The target was a RidA family protein from Alphaproteobacteria.

Target sequence: MNADDPLASEAVDADGIAAPFGAYSQAVIAPSGRRLMVFSGRLGVAADGSCPQGVRAQAELILRDIDLLLRAAGGDRSDVLRLSAFVTERAHMGDYMKARDAWVSDLDPLPASTLMIVSGFTRPEFLVEIEALAALR

Starting minibinder sequence: MKLTLLKVTVVKLPEDNEEYPDYGKYLHDIYEDEKGNLYEVKTFYAKGGDDSIEPKKIVKKLN

Here is the predicted structure of the unmutated complex.
């Protein structure tokens, strides 16, 4: 972080470990005194109960919900320490990463990341779930 | 320009729509900038959830 916010989160890296696969930090340290915001995992369902087909649309809807929750708590994307995501097929990973990469593109530091394949969710049309961890002022 | 998301909904397109024949739905966003201007952003996704077709984004200032 270039120093206009001396209380910004800090990305941590180490010599001799493999580079990130994509747009994420290896680790992130939150500043002292922040309030932890822990999100329930979110699925790609709109307020009216509709679920858009496709992993890209579902991931983008979830990330918008995360934006709205952050705003409701007085924060924004720059407060996110990590995104953990779960998809139902390996073929979905690339399209999830496109959505994630766009969402984090202006952040410094980039959030940490977990991405894995799971058997499924509560309804068969859900292809992706995302949970965030944030540190609010 | 910093945009703050105020609202998102999902809108289903008619199956026979002529304007965006490869697309089946869009995310309908309302954003606000620091001066209070409102922007509508529609992000269109392929019919049947075909992620090989790139989303199409259209931005319109509302006020």

All structures and changes in binding reported here were predicted by computation, not measured.

## Variant 1: V10Y

The binder was changed by V10Y, and a large enhancement of predicted binding followed. In the first strand, valine had rested against target A46, P52 and L61. Tyrosine kept the first two and exchanged L61 for S50, suggesting that a broad ring covered the target loop around P52 better. Elsewhere, binder D51 gained a hydrogen bond to the backbone of target R56, binder E54 gained a salt bridge to that arginine, and binder K25 lost its packing against target P52. This variant became the working design.

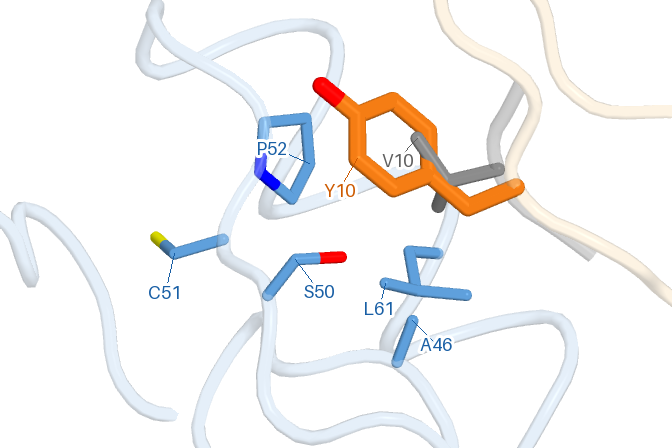
V10Y near target A46, S50, C51, P52 and L61, with the old side chain in gray, the new one in orange and target residues in blue. These views use one predicted model apiece and draw its polar contacts as dashes; the text goes by what most predictions agree on, which may be fewer bonds.

## Variant 2: V8T

V8T can be thought of as a major downgrade to modelled binding. This first-strand valine had lain against L61 and R64 of a target helix, whereas threonine retained only R64. The two side chains are similar in shape, so the likely cost was a polar hydroxyl replacing a methyl group beside a hydrophobic leucine.

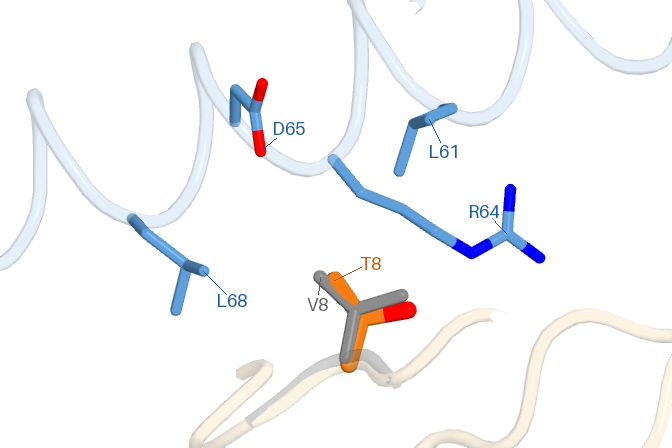
V8T with target L61, R64, D65 and L68.

## Variant 3: K25R

Our model suggested that K25R strongly hindered recognition of the target. Lysine, in the second strand, had donated a hydrogen bond to the backbone of target Q53, which arginine only grazed. Since the charge was conserved, the bulkier end of arginine probably fitted this loop poorly.

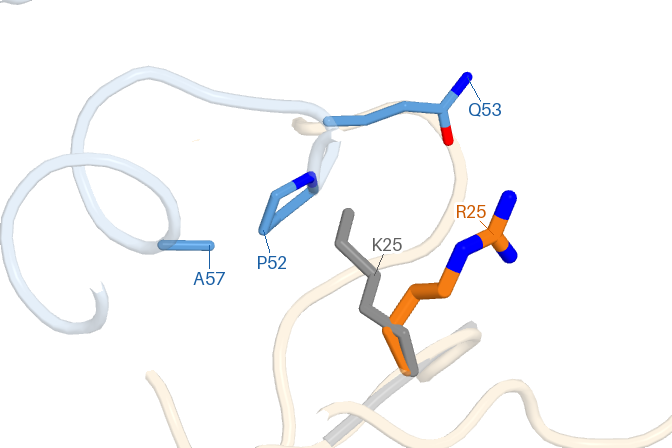
K25R beside target P52, Q53 and A57.

## Variant 4: P55K

Predicted binding by the P55K variant trailed far behind that of the working design. The loop proline had sat against target R56, but the lysine variant could not be placed reliably, leaving its contacts unknown. A looser loop or a positive charge beside the arginine could have been responsible.

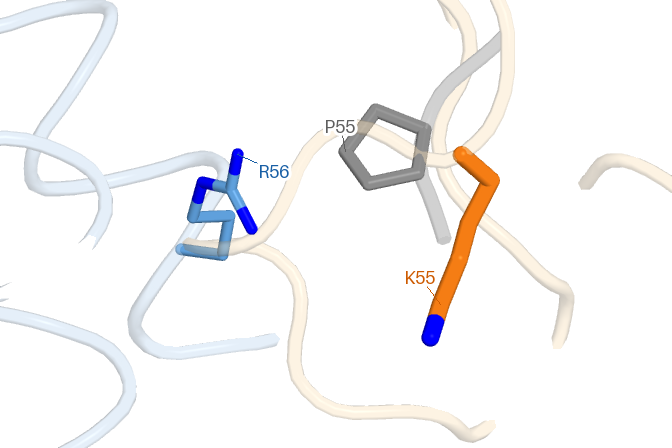
P55K overlaid on the earlier design's pose, with target R56.

## Variant 5: E54R

Introducing E54R led to a severe impairment of computed binding. The loop glutamate had formed a salt bridge with target R56, and no dependable arrangement of the complex emerged after the mutation. Reversing the charge plausibly turned attraction into repulsion near target R56 and K98.

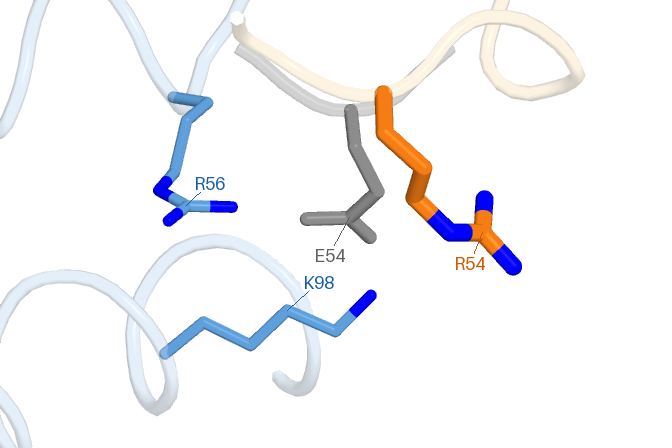
E54R superimposed on the earlier design's pose, with target R56 and K98.

## Variant 6: Y45W

Y45W amounted to a large downgrade in predicted binding. From the third strand, tyrosine had covered R56, A57 and E60 of the target helix and hydrogen-bonded to E60. The tryptophan variant's position on the target was uncertain, but its double ring may have been too large for this site.

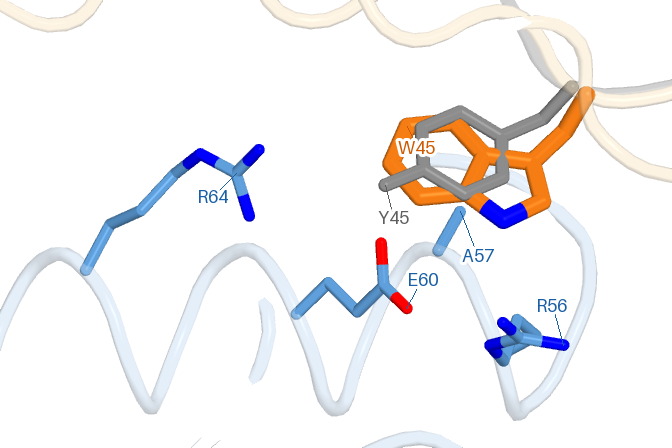
Y45W laid onto the earlier design's pose, with target R56, A57, E60 and R64.

## Variant 7: D51Q

According to the model, D51Q greatly hindered recognition of the target. The loop aspartate had hydrogen-bonded to the backbone of target V55 and R56 while lying against the like-charged target D95. Glutamine removed that charge conflict, yet gave no trustworthy complex. The backbone bonds, to which a short carboxylate is well suited, may have outweighed the repulsion.

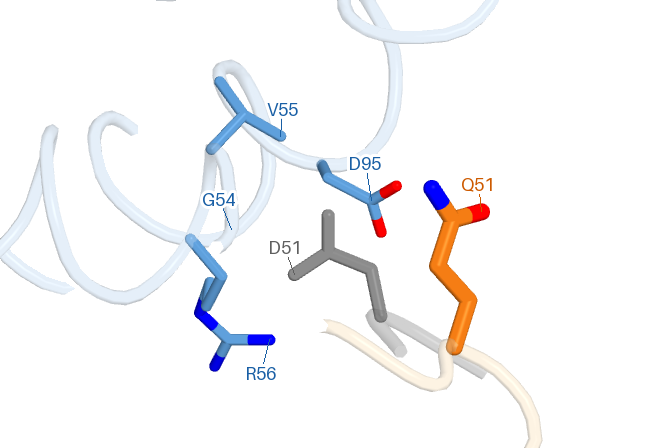
D51Q overlaid on the earlier design's pose, with target G54, V55, R56 and D95.

## Variant 8: D51Y

Expected binding by the D51Y variant fell well short of that of the working design. As with glutamine, no new contacts could be assigned with confidence. Both replacements were larger and uncharged, consistent with a need for aspartate's size or charge next to the backbone of target V55 and R56.

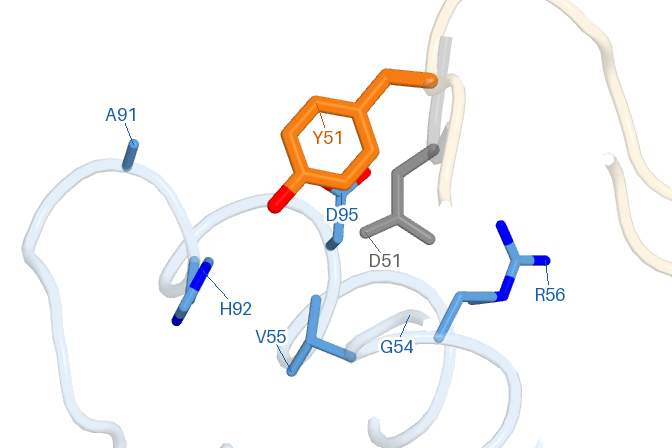
D51Y on the earlier design's pose, with target G54, V55, R56, A91, H92 and D95.

## Variant 9: L5I

The binder was altered by L5I, and predicted binding was sharply impaired. Isoleucine kept the first-strand leucine's contacts with target R64 and L68 and added D67, but the backbone of binder G48 lost its hydrogen bond to target Q53. Branching closer to the backbone may have shifted the binder, although the local contacts did not explain so large a loss.

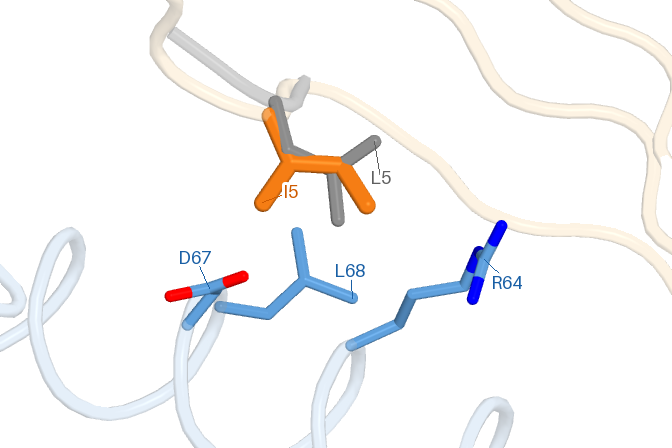
L5I with target R64, D67 and L68.

## Variant 10: K25Q

K25Q can be regarded as an upgrade to computed binding. Glutamine preserved lysine's hydrogen bond to the backbone of target Q53 and also settled against that residue. Its neutral amide apparently fitted the loop more closely than either lysine or arginine. The gain came despite the loss of contact between binder Y10 and target A46, and of the hydrogen bond between binder D51 and target V55. K25Q joined V10Y in the working design.

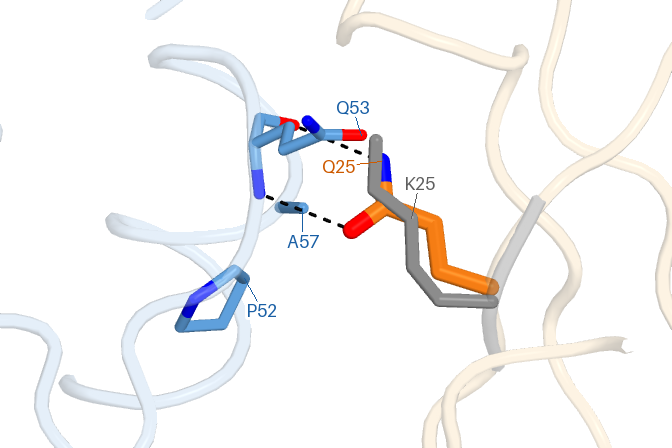
K25Q beside target P52, Q53 and A57.

## Variant 11: Y10E

Our model indicated that Y10E hindered recognition of the target. In the working design, tyrosine lay along target S50, C51 and P52. Glutamate kept P52 and hydrogen-bonded to S50, but lost C51. Binder Q25 gained contact with target P52, while binder D51 no longer rested on target D95. As the comparison with valine had suggested, this loop seemed to prefer a broad aromatic surface.

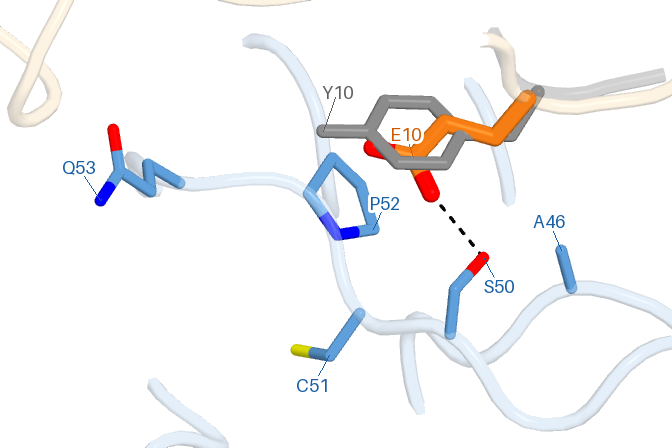
Y10E with target A46, S50, C51, P52 and Q53.

## Variant 12: D29H

Modelled binding by the D29H variant lagged far behind that of the working design. The second-strand aspartate had both touched target R64 and formed a salt bridge with it, and histidine kept only the packing. R64 also lost its contact with binder L27 and its hydrogen bond with binder T43. A new hydrogen bond from binder Y31 to R64 apparently could not compensate.

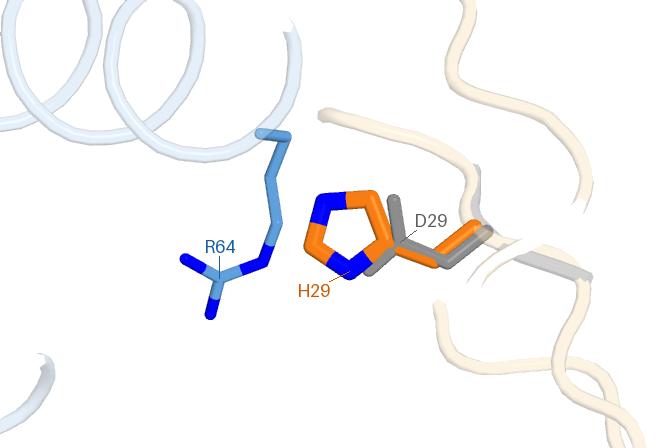
D29H beside target R64.

## Variant 13: K2M

The change K2M had essentially no net effect on predicted binding. Lysine, in the binder's N-terminal loop, had paired with target D76, whereas methionine made no lasting contact. Salt bridges exposed to water often contribute little, which may have been the case here. The working design kept K2.

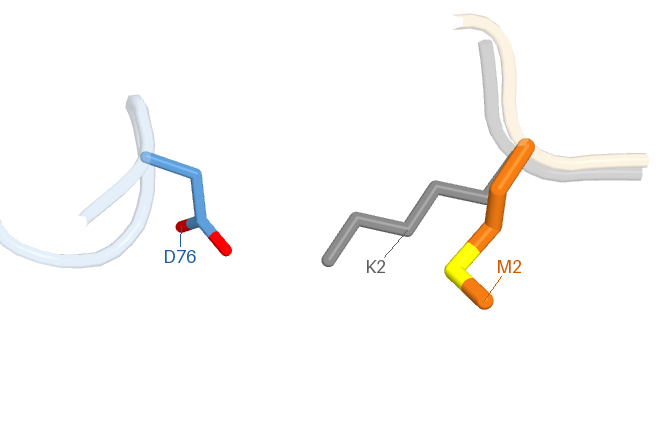
K2M with target D76.

## Variant 14: E15K

E15K can be viewed as a neutral mutation for computed binding. Neither glutamate nor lysine engaged the target consistently from this loop position, which probably explained why a charge reversal was tolerated. The mutation was not carried forward.

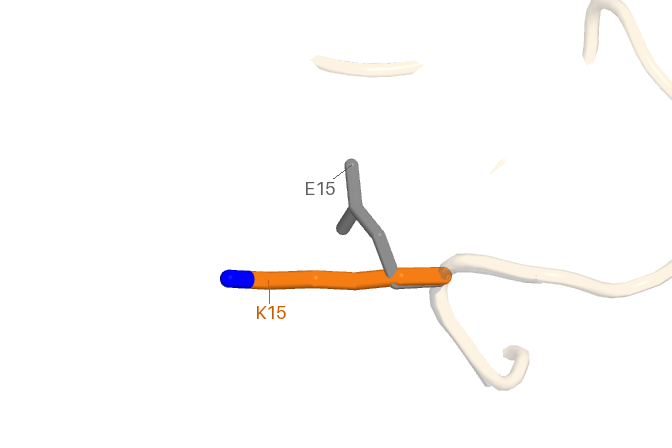
E15K, with no target residue near enough to be drawn.

## Variant 15: L27A

The model suggested that L27A weakened recognition of the target. From the second strand, leucine had spanned target E60, L61 and R64, while alanine scarcely reached R64. Binder V8 lost target L61, binder Y10 moved from target S50 and P52 to A46 and L61, and binder K2 gained packing against target D76. Leucine therefore appeared both to cover the helix and to hold its neighbors in place.

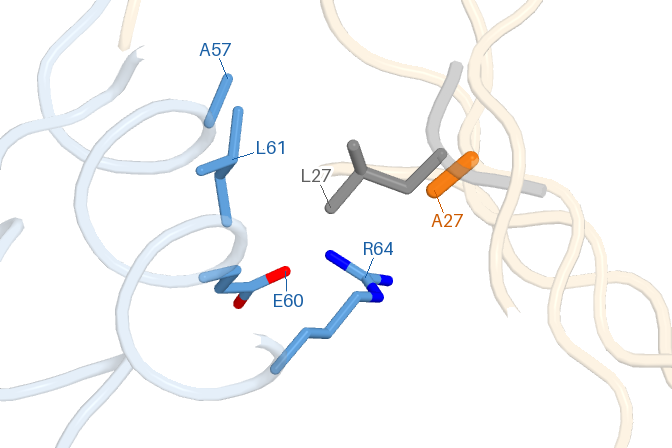
L27A with target A57, E60, L61 and R64.

## Variant 16: Y45F

Predicted binding by the Y45F variant resembled that of the working design. Phenylalanine gave up the hydrogen bond to target E60 but still covered R56, A57 and E60. Together with Y45W, this implied that a ring of suitable size mattered more than the hydroxyl. Tyrosine was retained.

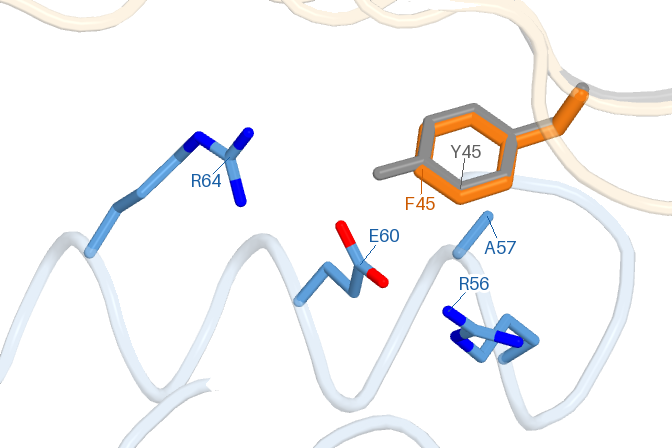
Y45F with target R56, A57, E60 and R64.

## Variant 17: D29N

When the binder was changed by D29N, an impairment of modelled binding followed. Asparagine, close to aspartate in shape but uncharged, lost the salt bridge and only brushed target R64. Binder L27 and T43 also lost their interactions with R64, and binder Y45 its hydrogen bond to target E60. The negative charge seemed to help position the arginine for its other partners.

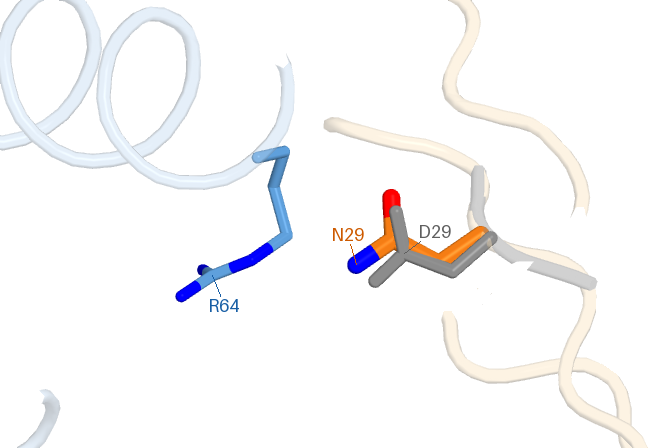
D29N next to target R64.

## Variant 18: D29Q

D29Q represented a steep downgrade in expected binding. Glutamine still lay against target R64, with a hydrogen bond in place of the salt bridge. As with histidine, binder Y31 gained a hydrogen bond to R64, while binder L27 and T43 lost their hold on it. All three replacements pointed to a need for the charge, and extra bulk may explain why histidine and glutamine cost more than asparagine.

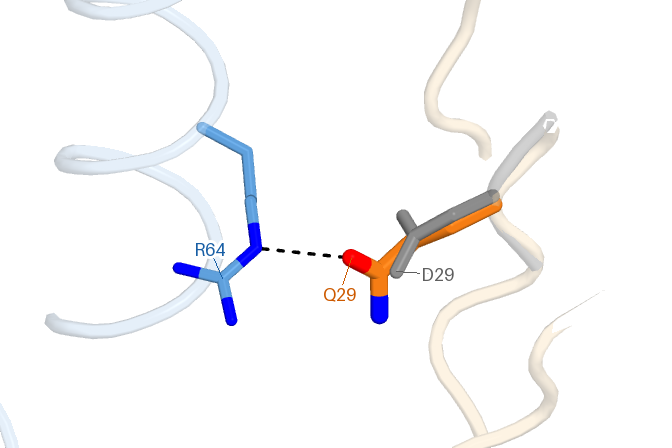
D29Q with target R64.

## Variant 19: L27V

In our model, L27V severely hindered recognition of the target. Valine kept target R64 but not E60 or L61, and binder V8 again lost target L61. Binder Y10 regained target A46, and binder Y45 added a hydrogen bond to target R64. Like alanine, valine was probably too short to span the helix, but the contacts did not explain why it fared worse.

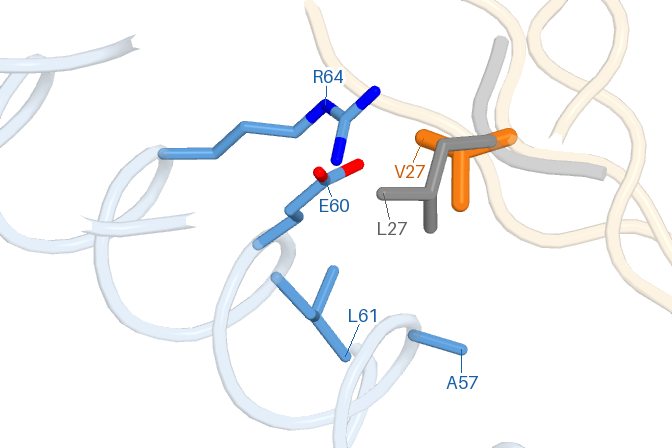
L27V with target A57, E60, L61 and R64.

## Final design and target preferences

The best design carried V10Y/K25Q and was predicted to bind far better than the starting binder, with a confidently modelled interface.

Final sequence: MKLTLLKVTYVKLPEDNEEYPDYGQYLHDIYEDEKGNLYEVKTFYAKGGDDSIEPKKIVKKLN

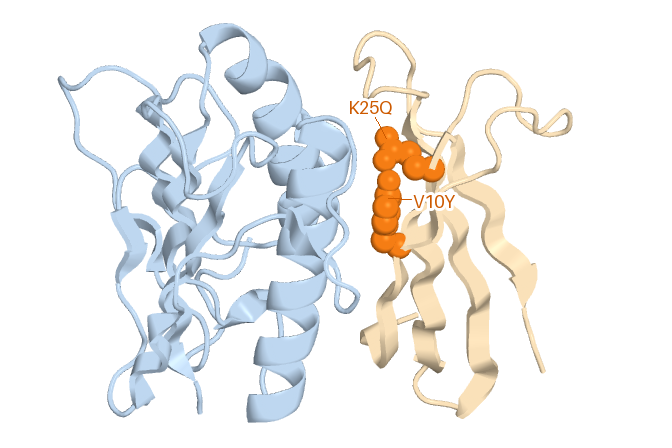
The whole final complex, with the target in pale blue, the binder in pale orange and side chains that differ from the start as orange spheres.

The predictions favored a binder whose strands covered the target helix from R56 to R71 with closely fitted side chains: leucine at binder positions 5 and 27, valine at 8, and a single aromatic ring, tyrosine or phenylalanine, at 45. Target R64 was a focus of these contacts and was best partnered by aspartate at binder position 29. Against the target loop from S50 to Q53, the preferred binder residues were tyrosine at 10 for packing and glutamine at 25 for a backbone hydrogen bond. Near target R56 and K98, the predictions favored keeping binder D51, E54 and P55, whereas positions 2 and 15 each tolerated the one change tried.

The predictions disfavored removing the binder's negative charges at 29 and 51, placing positive charges at 54 and 55, and using threonine at 8, glutamate at 10 or arginine at 25. They also argued against a shorter side chain at 27, altered branching at 5 and a larger ring at 45, even though these kept the hydrophobic character of each position.